# Reading a minibinder interface on a Paracoccus thioesterase

A glutamine on an exposed strand of the Paracoccus thioesterase sits at the center of this binding site, where a strand and a loop of an 86-residue minibinder converge. None of the binders here has been made or tested, and all structures and binding effects are predictions.

Target sequence: MSTGGAVPAPFSSGPRDVLAEWADYNGHLNMAYYHVLFDNAIDVVLDWLGLGPAVAAETGQSVFTAQAQVHYMREVAPGSRVIVETRLIAHDAKRLHYVQTMRDAAEGWIAAVSENIVLHVDLRVRRVTPWSAPVAARLAQAVAAHDALPLPPQVGRRVELPGRPGLSG

Starting binder: MKYKLKSVKATPLGFGFVSIDIILETFDEEGEKVLIEHFHWLAGENADPDERDDFDSPPFLTDEQKAYLKEKGVDFEELKKEALNS

The two are predicted to dock like this:
């Protein structure tokens, strides 16, 4: 939902509970459920772009994760809360590069960093396709708004769009 | 040994796409685990032809990591073929 105000910078999941059933046999958050938390956080971005499961069902416009690299740095205990923040780094005609940082909601330490490139796909014709013009415009707005945000040091040169100069500045 | 291979999976997603997922642990010179990394990418016939090297050859793996995976018997083309034929 857009309010006509500034782009959230970064996008935030807000606090999310780490559920007890997500624990592995060691009593720590199962690695698969880090993925659930990251996916729920990207839904905030997709909703803002006017994408998501309902749009995919109605129009065929969807996204696939083309590349991802996740760094798991610190274990998360069930019963704690985390916040996932998403920074959009760059986009081109059919791809979006972003990074997500998962933090403990109470103390702020970083649990994991996920760097991703996603592709826009049209499920009805089964092809990678350009973003629609409205989505491309919103992507440009958000990437520009996020340009001043710090990059996590885990962001690597190996997950970047073709032809783009390096991110260091 | 600098790496330990924890997981290799290839998952058919439909439409000729296969996701490949690898989990590597990295250890420092003292033998302490310092990093766990999950690498994910798409492969398949419906991947964008102009982006084939990015999809069928995972550029975010270092040459050292690729060599390690080859030593461990990981063959990305074999994984893709097996998943597409499942």
């Amino acid at each position: 939902m857009s309010t006509g105000g500034a782009v959230p910078a970064p996008f935030s999941s807000g606090p999310r509970d780490v559920l007890a059933e997500w624990a592995d046999y060691n009593g720590h958050l199962n690695m698969a459920y880090y993925h659930v938390l990251f996916d729920n956080a990207i839904d905030v971005v997709l909703d803002w772009l006017g994408l998501g499961p309902a749009v995919a069902a109605e129009t065929g416009q969807s996204v696939f994760t083309a590349q991802a690299q996740v760094h798991y740095m610190r274990e998360v205990a069930p019963g704690s809360r985390v916040i996932v923040e998403t920074r959009l780094i760059a986009h081109d005609a059919k791809r979006l590069h972003y990074v997500q940082t998962m933090r403990d909601a109470a103390e702020g330490w970083i649990a994991a960093v996920s760097e991703n490139i996603v592709l826009h796909v049209d499920l009805r014709v089964r092809r990678v396709t350009p973003w629609s013009a409205p989505v491309a415009a919103r992507l440009a707005q958000a990437v520009a708004a996020h340009d001043a945000l710090p990059l996590p040091p885990q962001v690597g040169r190996r997950v970047e769009l073709p032809g783009r100069p390096g991110l260091s500045g | 040994m600098k790496y330990k291979l924890k997981s290799v999976k290839a998952t058919p997603l439909g439409f000729g796409f296969v996701s490949i997922d690898i989990i590597l642990e990295t250890f420092d010179e003292e033998g302490e685990k310092v990093l766990i990394e999950h690498f994910h990418w798409l492969a398949g016939e419906n991947a964008d032809p102009d982006e084939r090297d990015d999809f069928d050859s995972p550029p975010f793996l270092t040459d050292e990591q690729k060599a390690y995976l080859k030593e461990k018997g990981v063959d990305f083309e074999e994984l893709k073929k097996e998943a597409l034929n499942s």

The binder's third strand lies alongside the target's, with I36, H38, H40 and L42 forming backbone hydrogen bonds to target Y72, V70, A68 and A66, respectively. Binder loop residues P59 and F60 rest against the central glutamine, Q67. Each variant is built from and compared with the reference, the best design so far, which is initially the starting binder.

## 1. F15L

Predicted binding strength for F15L is level with the reference. This loop phenylalanine lies against target L123 and R126. The smaller leucine keeps only R126, and binder H38 loses contact with target Y72, so neither lost contact appears essential. The mutation is not kept.

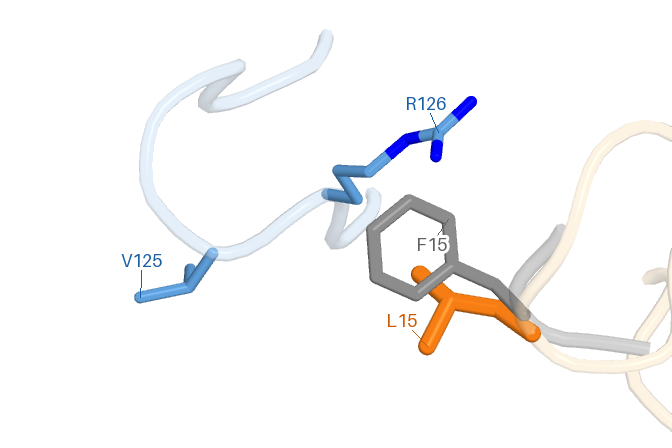
F15L, with the old binder overlaid on the new pose, shows the old side chain in gray, the new in orange, and target V125 and R126 in blue. Each close-up shows one of several predicted models, with close polar atoms joined by dashes; the description keeps to bonds found in a majority of the models.

## 2. G16S+E37P

G16S+E37P is predicted to be strongly unfavorable for binding and is discarded. Loop residue G16 has no stable target contact, whereas strand residue E37 hydrogen-bonds to target Q69 and H71. The variant cannot be placed reliably. Proline lacks an amide hydrogen and plausibly distorts the pairing strand, though the serine may also contribute.

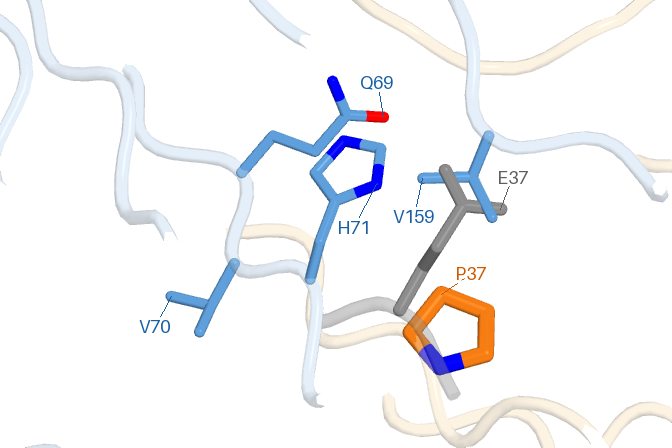
E37P is shown with target Q69, V70, H71 and V159.

## 3. F15Y+I23L

The binder bearing F15Y+I23L is expected to perform like the reference, which stays. Tyrosine preserves the loop's aromatic contact with target L123 and R126. On the second strand, position 23 trades packing against target M31 for a glancing contact with Y72, while binder L42 loses target T65. Together these changes seem tolerated.

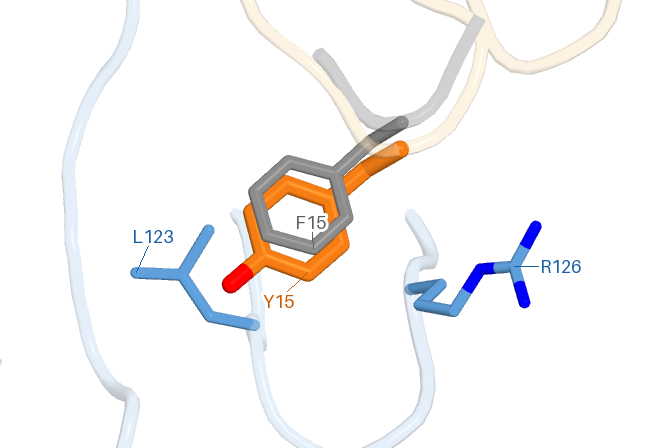
F15Y is shown beside target L123 and R126.

## 4. D54E

The computed effect of D54E on binding is neutral, and it is not retained. In the first helix, D54 only grazes target Q67, R95 and P162. Glutamate keeps the charge and brushes R95 alone, so its extra length supplies no firm interaction. Binder H38 also loses target Y72.

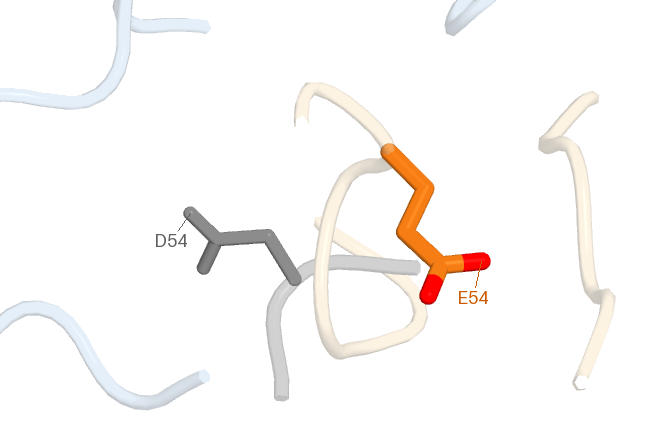
D54E is shown with the old binder overlaid on the new pose and no target residue near enough to draw.

## 5. F15I+L42G

F15I+L42G, set against the reference, is a weaker binder in the prediction and is dropped. No dependable pose emerges. Glycine removes the side chain that covers target F64, T65 and A66 and makes the strand more flexible. That is the likelier cause, since position 15 tolerates leucine, but the mutations are not separated.

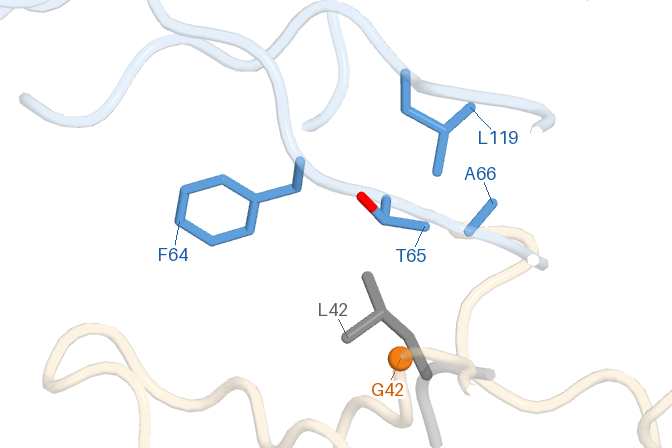
L42G is shown with target F64, T65, A66 and L119.

## 6. E37N

E37N is predicted to leave the binder on par with the reference, so it is not kept. The shorter, neutral asparagine retains a hydrogen bond to target H71 and exchanges the one to Q69 for one to the V70 backbone. Binder H38 loses target Y72. A negative charge appears unnecessary at this strand position.

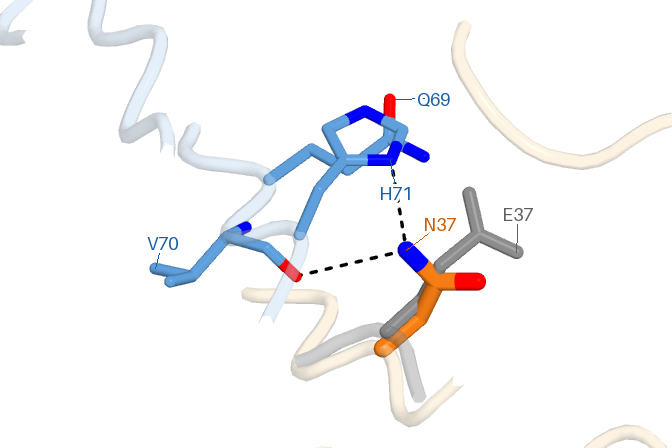
E37N is shown with target Q69, V70 and H71.

## 7. H40E

Modelled binding strength for H40E is far lower than for the reference, and the mutation is rejected. This strand histidine packs against target T65, Q67 and A68 and hydrogen-bonds to the T65 backbone. With glutamate, the binder finds no convincing placement. Replacing a ring with a carboxylate probably sacrifices packing and puts a charge where water has limited access.

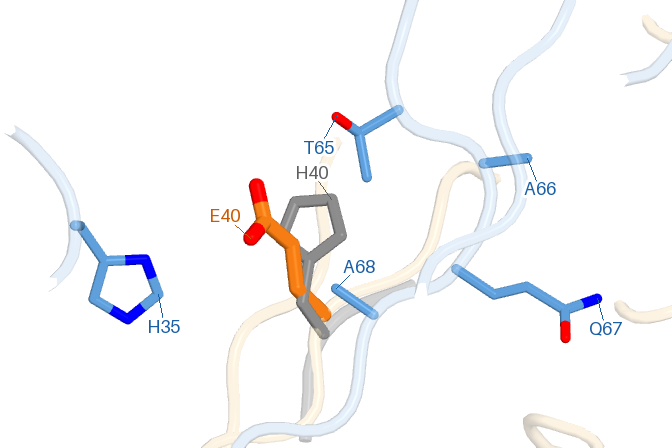
H40E is shown with target H35 and T65 through A68.

## 8. F15N+H40R

F15N+H40R is computed to be unfavorable for binding and is set aside. Arginine keeps the backbone bond to target A68 but loses histidine's packing and its bond to T65. Binder N15 touches only target R126, and binder L42 loses target T65. Charge may again be unwelcome at position 40, although the loop mutation could share the cost.

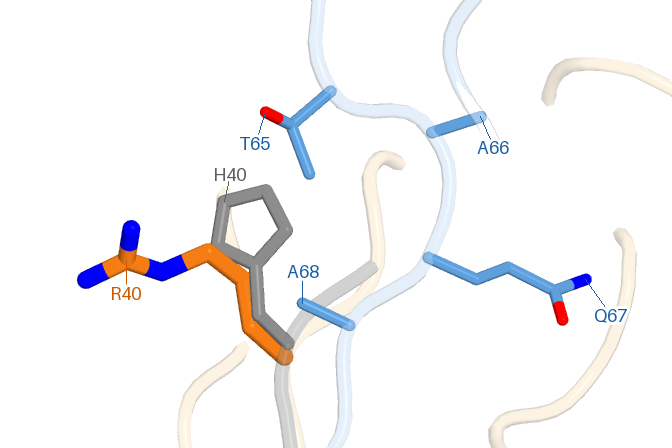
H40R is shown with target T65, A66, Q67 and A68.

## 9. D54H+F60W

The binder bearing D54H+F60W performs like the reference in the prediction, and neither mutation is kept. Loop residue F60 contacts target Q67, R158 and V159, whereas the larger tryptophan spreads across Q67 to Q69 and E115 to I117. Binder H54 gains a backbone hydrogen bond to target Q67, while binder H38 loses target Y72. The contacts do not explain why the broader footprint brings no gain.

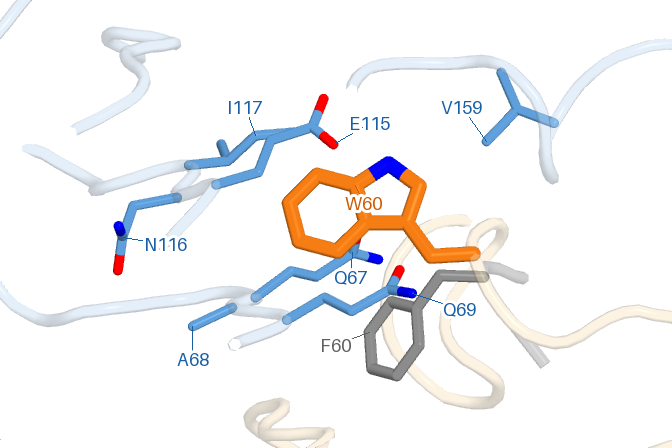
F60W is shown with target Q67 to Q69, E115 to I117, and V159.

## 10. E37D+F55Y

The predicted effect of E37D+F55Y is neutral, leaving the reference unchanged. The shorter aspartate still hydrogen-bonds to target H71 but no longer to Q69, and binder H38 loses its packing against target V70. In the helix, F55 skims target L119, and tyrosine adds only a faint contact with V128.

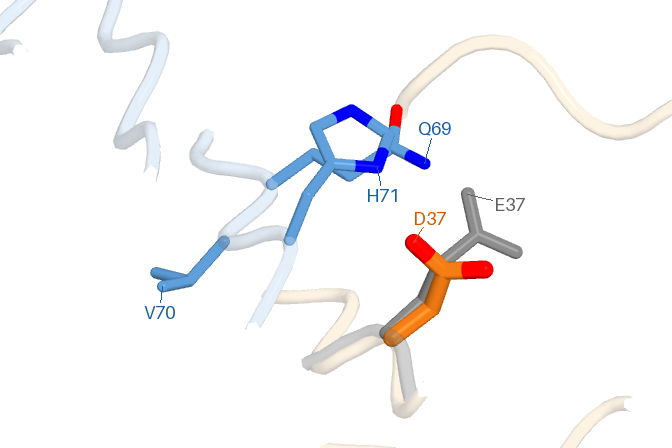
E37D is shown with target Q69, V70 and H71.

## 11. L42Y+D54A

L42Y+D54A is modelled as a much weaker binder than the reference and is discarded. Its pose is too uncertain to read. Tyrosine may be too bulky for leucine's place against target F64, T65 and A66. Alanine also removes a charge near target R95, though the tolerance of histidine at binder position 54 points more toward L42Y.

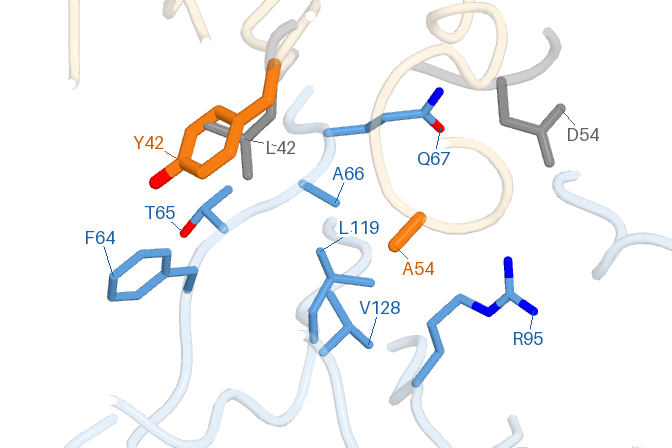
L42Y+D54A is shown with target F64 to Q67, R95, L119 and V128.

## 12. E37F+F60V

With E37F+F60V, expected binding is on par with the reference, which remains in place. Phenylalanine lies against target H71 without glutamate's hydrogen bonds, and the small valine retains only target R158. Binder L35 gains target M73, while target Q67 loses binder P59 but gains a backbone hydrogen bond with binder S57. Gains and losses may cancel.

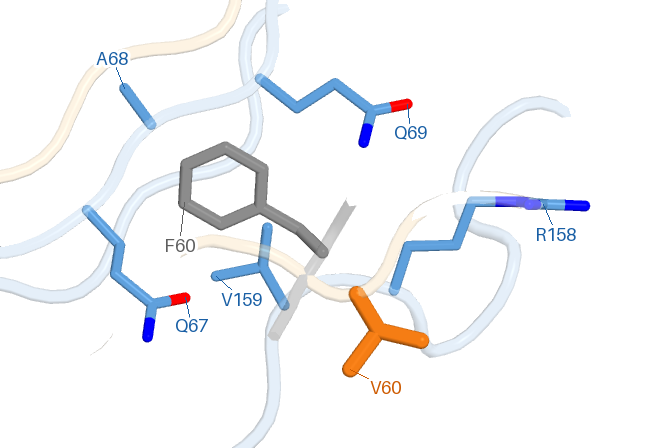
F60V is shown with target Q67 to Q69, R158 and V159.

## 13. I36N+D48L

Computed binding strength for I36N+D48L is level with the reference, so neither mutation carries forward. Asparagine gives up target M31 but preserves the strand's backbone bond and packing with Y72. Loop residue 48 loses its salt bridge to target K94 and merely brushes R127. Binder D50 takes over that bridge, which may compensate.

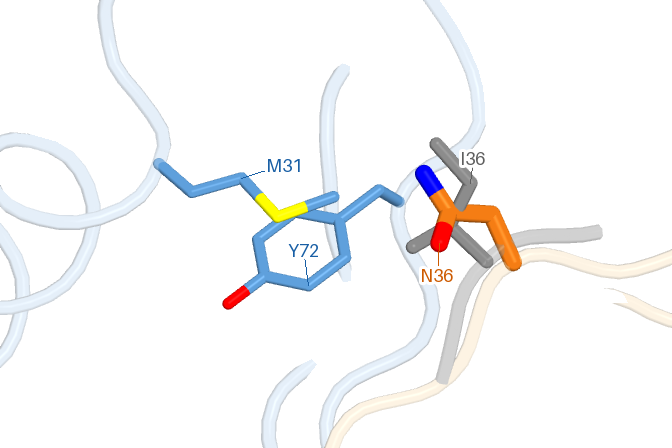
I36N is shown with target M31 and Y72.

## 14. I36Y+H38F

I36Y+H38F is predicted to be unfavorable for binding and is dropped. The original residues pair with the backbone of target Y72 and V70, and both side chains lean on Y72. The variant has no reliable pose. Two larger rings on the same face of the strand may crowd each other, but neither can be blamed alone.

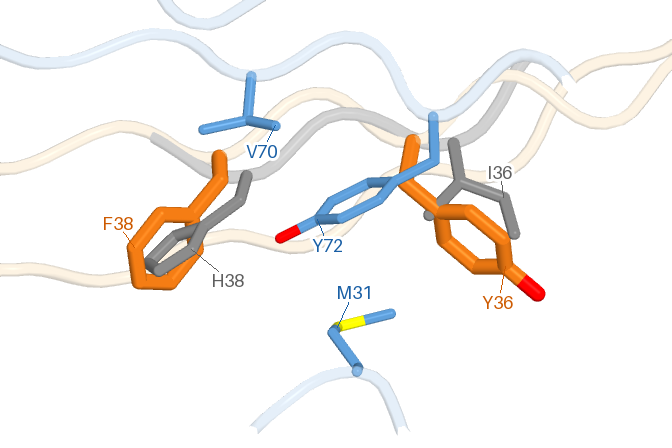
I36Y+H38F is shown with target M31, V70 and Y72.

## 15. P59K

The binder bearing P59K is predicted to outperform the reference and replaces it. Lysine keeps proline's packing against target Q67 and adds a backbone hydrogen bond to it, as does binder S57. Binder D50 gains a salt bridge to target K94, and binder D54 settles against target R95. Removing proline frees an amide and may let the loop fit around the glutamine, so the benefit need not come from lysine's charge.

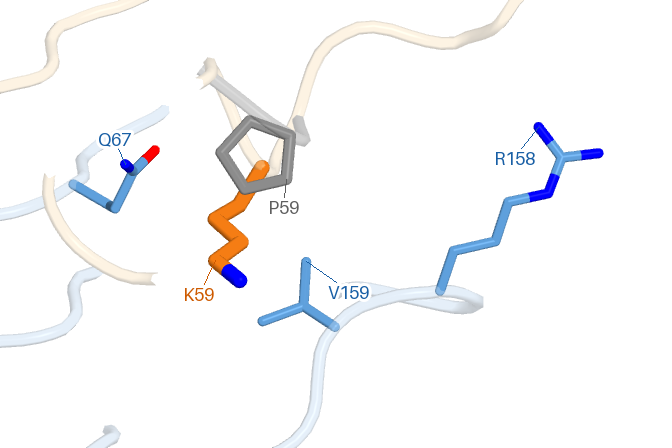
P59K is shown with target Q67, R158 and V159.

## 16. W41M+E51Q

The modelled effect of W41M+E51Q is detrimental, so the reference keeps P59K alone. In that reference, helix residue E51 forms a salt bridge with target K94 and touches V128. Neutral glutamine only grazes R95, and the bridges from binder D48 and D54 to target R127 and R95 also disappear. On the strand, methionine packs against target Q67, which tryptophan only brushes, and binder F15 regains target L123. Weakened charge pairing is a plausible cause, though losing tryptophan may matter too.

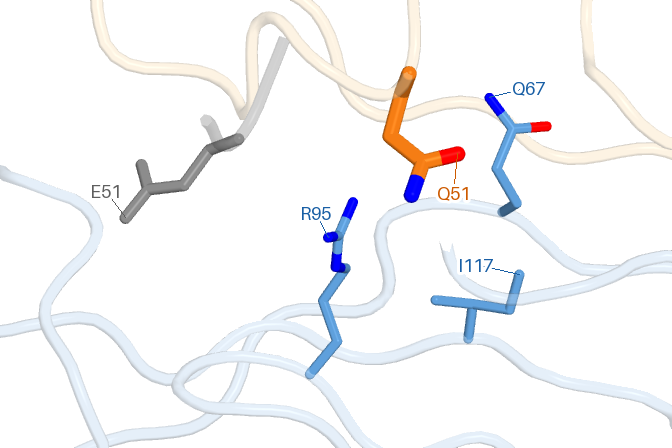
E51Q is shown with target Q67, R95 and I117, with the old binder overlaid on the new pose.

## 17. E37Q+S57N

E37Q+S57N, set against the reference, is a stronger predicted binder, and both mutations join P59K. Glutamine keeps the strand's hydrogen bonds to target Q69 and H71, and asparagine keeps the loop's backbone bond to target Q67. Binder D48 loses its bridge to target R127. These contacts do not account for the improvement.

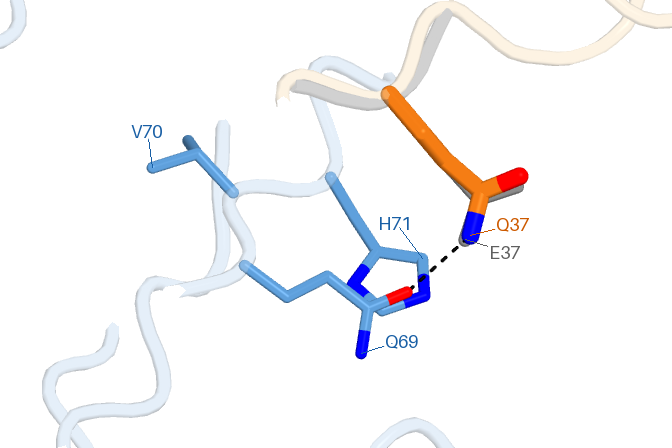
E37Q is shown with target Q69, V70 and H71.

## 18. F15E+H40F

With F15E+H40F, the binder is predicted to be far better than the reference, and both mutations are kept. Loop residue 15 leaves target R126 and makes no stable contact. F40 packs against target Q67 without histidine's bonds to T65 and A68.

The pose shifts, and the strand pairing slips by one residue: binder L35, Q37 and F39 now bond to the backbone of target Y72, V70 and A68. Binder I23 gains target M31, and binder V34 gains target H71 and M73. An uncharged ring without histidine's hydrogen bonding may favor this new register, but F15E could contribute as well.

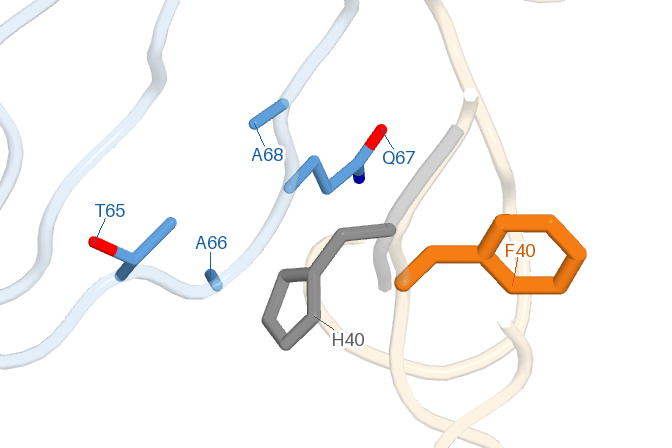
H40F is shown with target T65, A66, Q67 and A68.

## The final design and what the target favors

The best design carries F15E+E37Q+H40F+S57N+P59K. Its interface is modelled with confidence, and its predicted binding is far better than the starting binder's.

Final sequence: MKYKLKSVKATPLGEGFVSIDIILETFDEEGEKVLIQHFFWLAGENADPDERDDFDNPKFLTDEQKAYLKEKGVDFEELKKEALNS

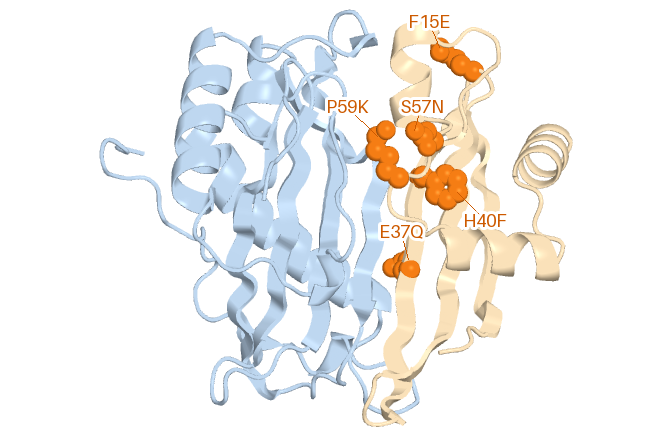
The final complex shows the target in pale blue and the binder in pale orange, with side chains that differ from the start as orange spheres.

The predictions favor a binder strand paired with target A68, V70 and Y72. In the final register, hydrophobic binder residues V34, L35 and I36 cover target H71 to M73, and the amide of binder Q37 hydrogen-bonds to target H35 and Y72. Aromatic binder residues F39, F40 and W41 meet target T65, Q67 and F64, respectively.

They also favor backbone hydrogen bonds to target Q67 from binder positions 54, 57 and 59, with lysine preferred over proline at 59. Acidic binder D54 pairs with target K94 and R95, binder F55 covers target F64 and L119, and binder F60 lies across the target surface around Q67, H97 and I117.

The predictions argue against charge at binder position 40. Less certainly, because these mutations come in pairs, they disfavor proline in the pairing strand, glycine or tyrosine at 42, larger rings at both 36 and 38, and losing W41 together with the charge at 51. All of these cautions come from variants built before the register shift.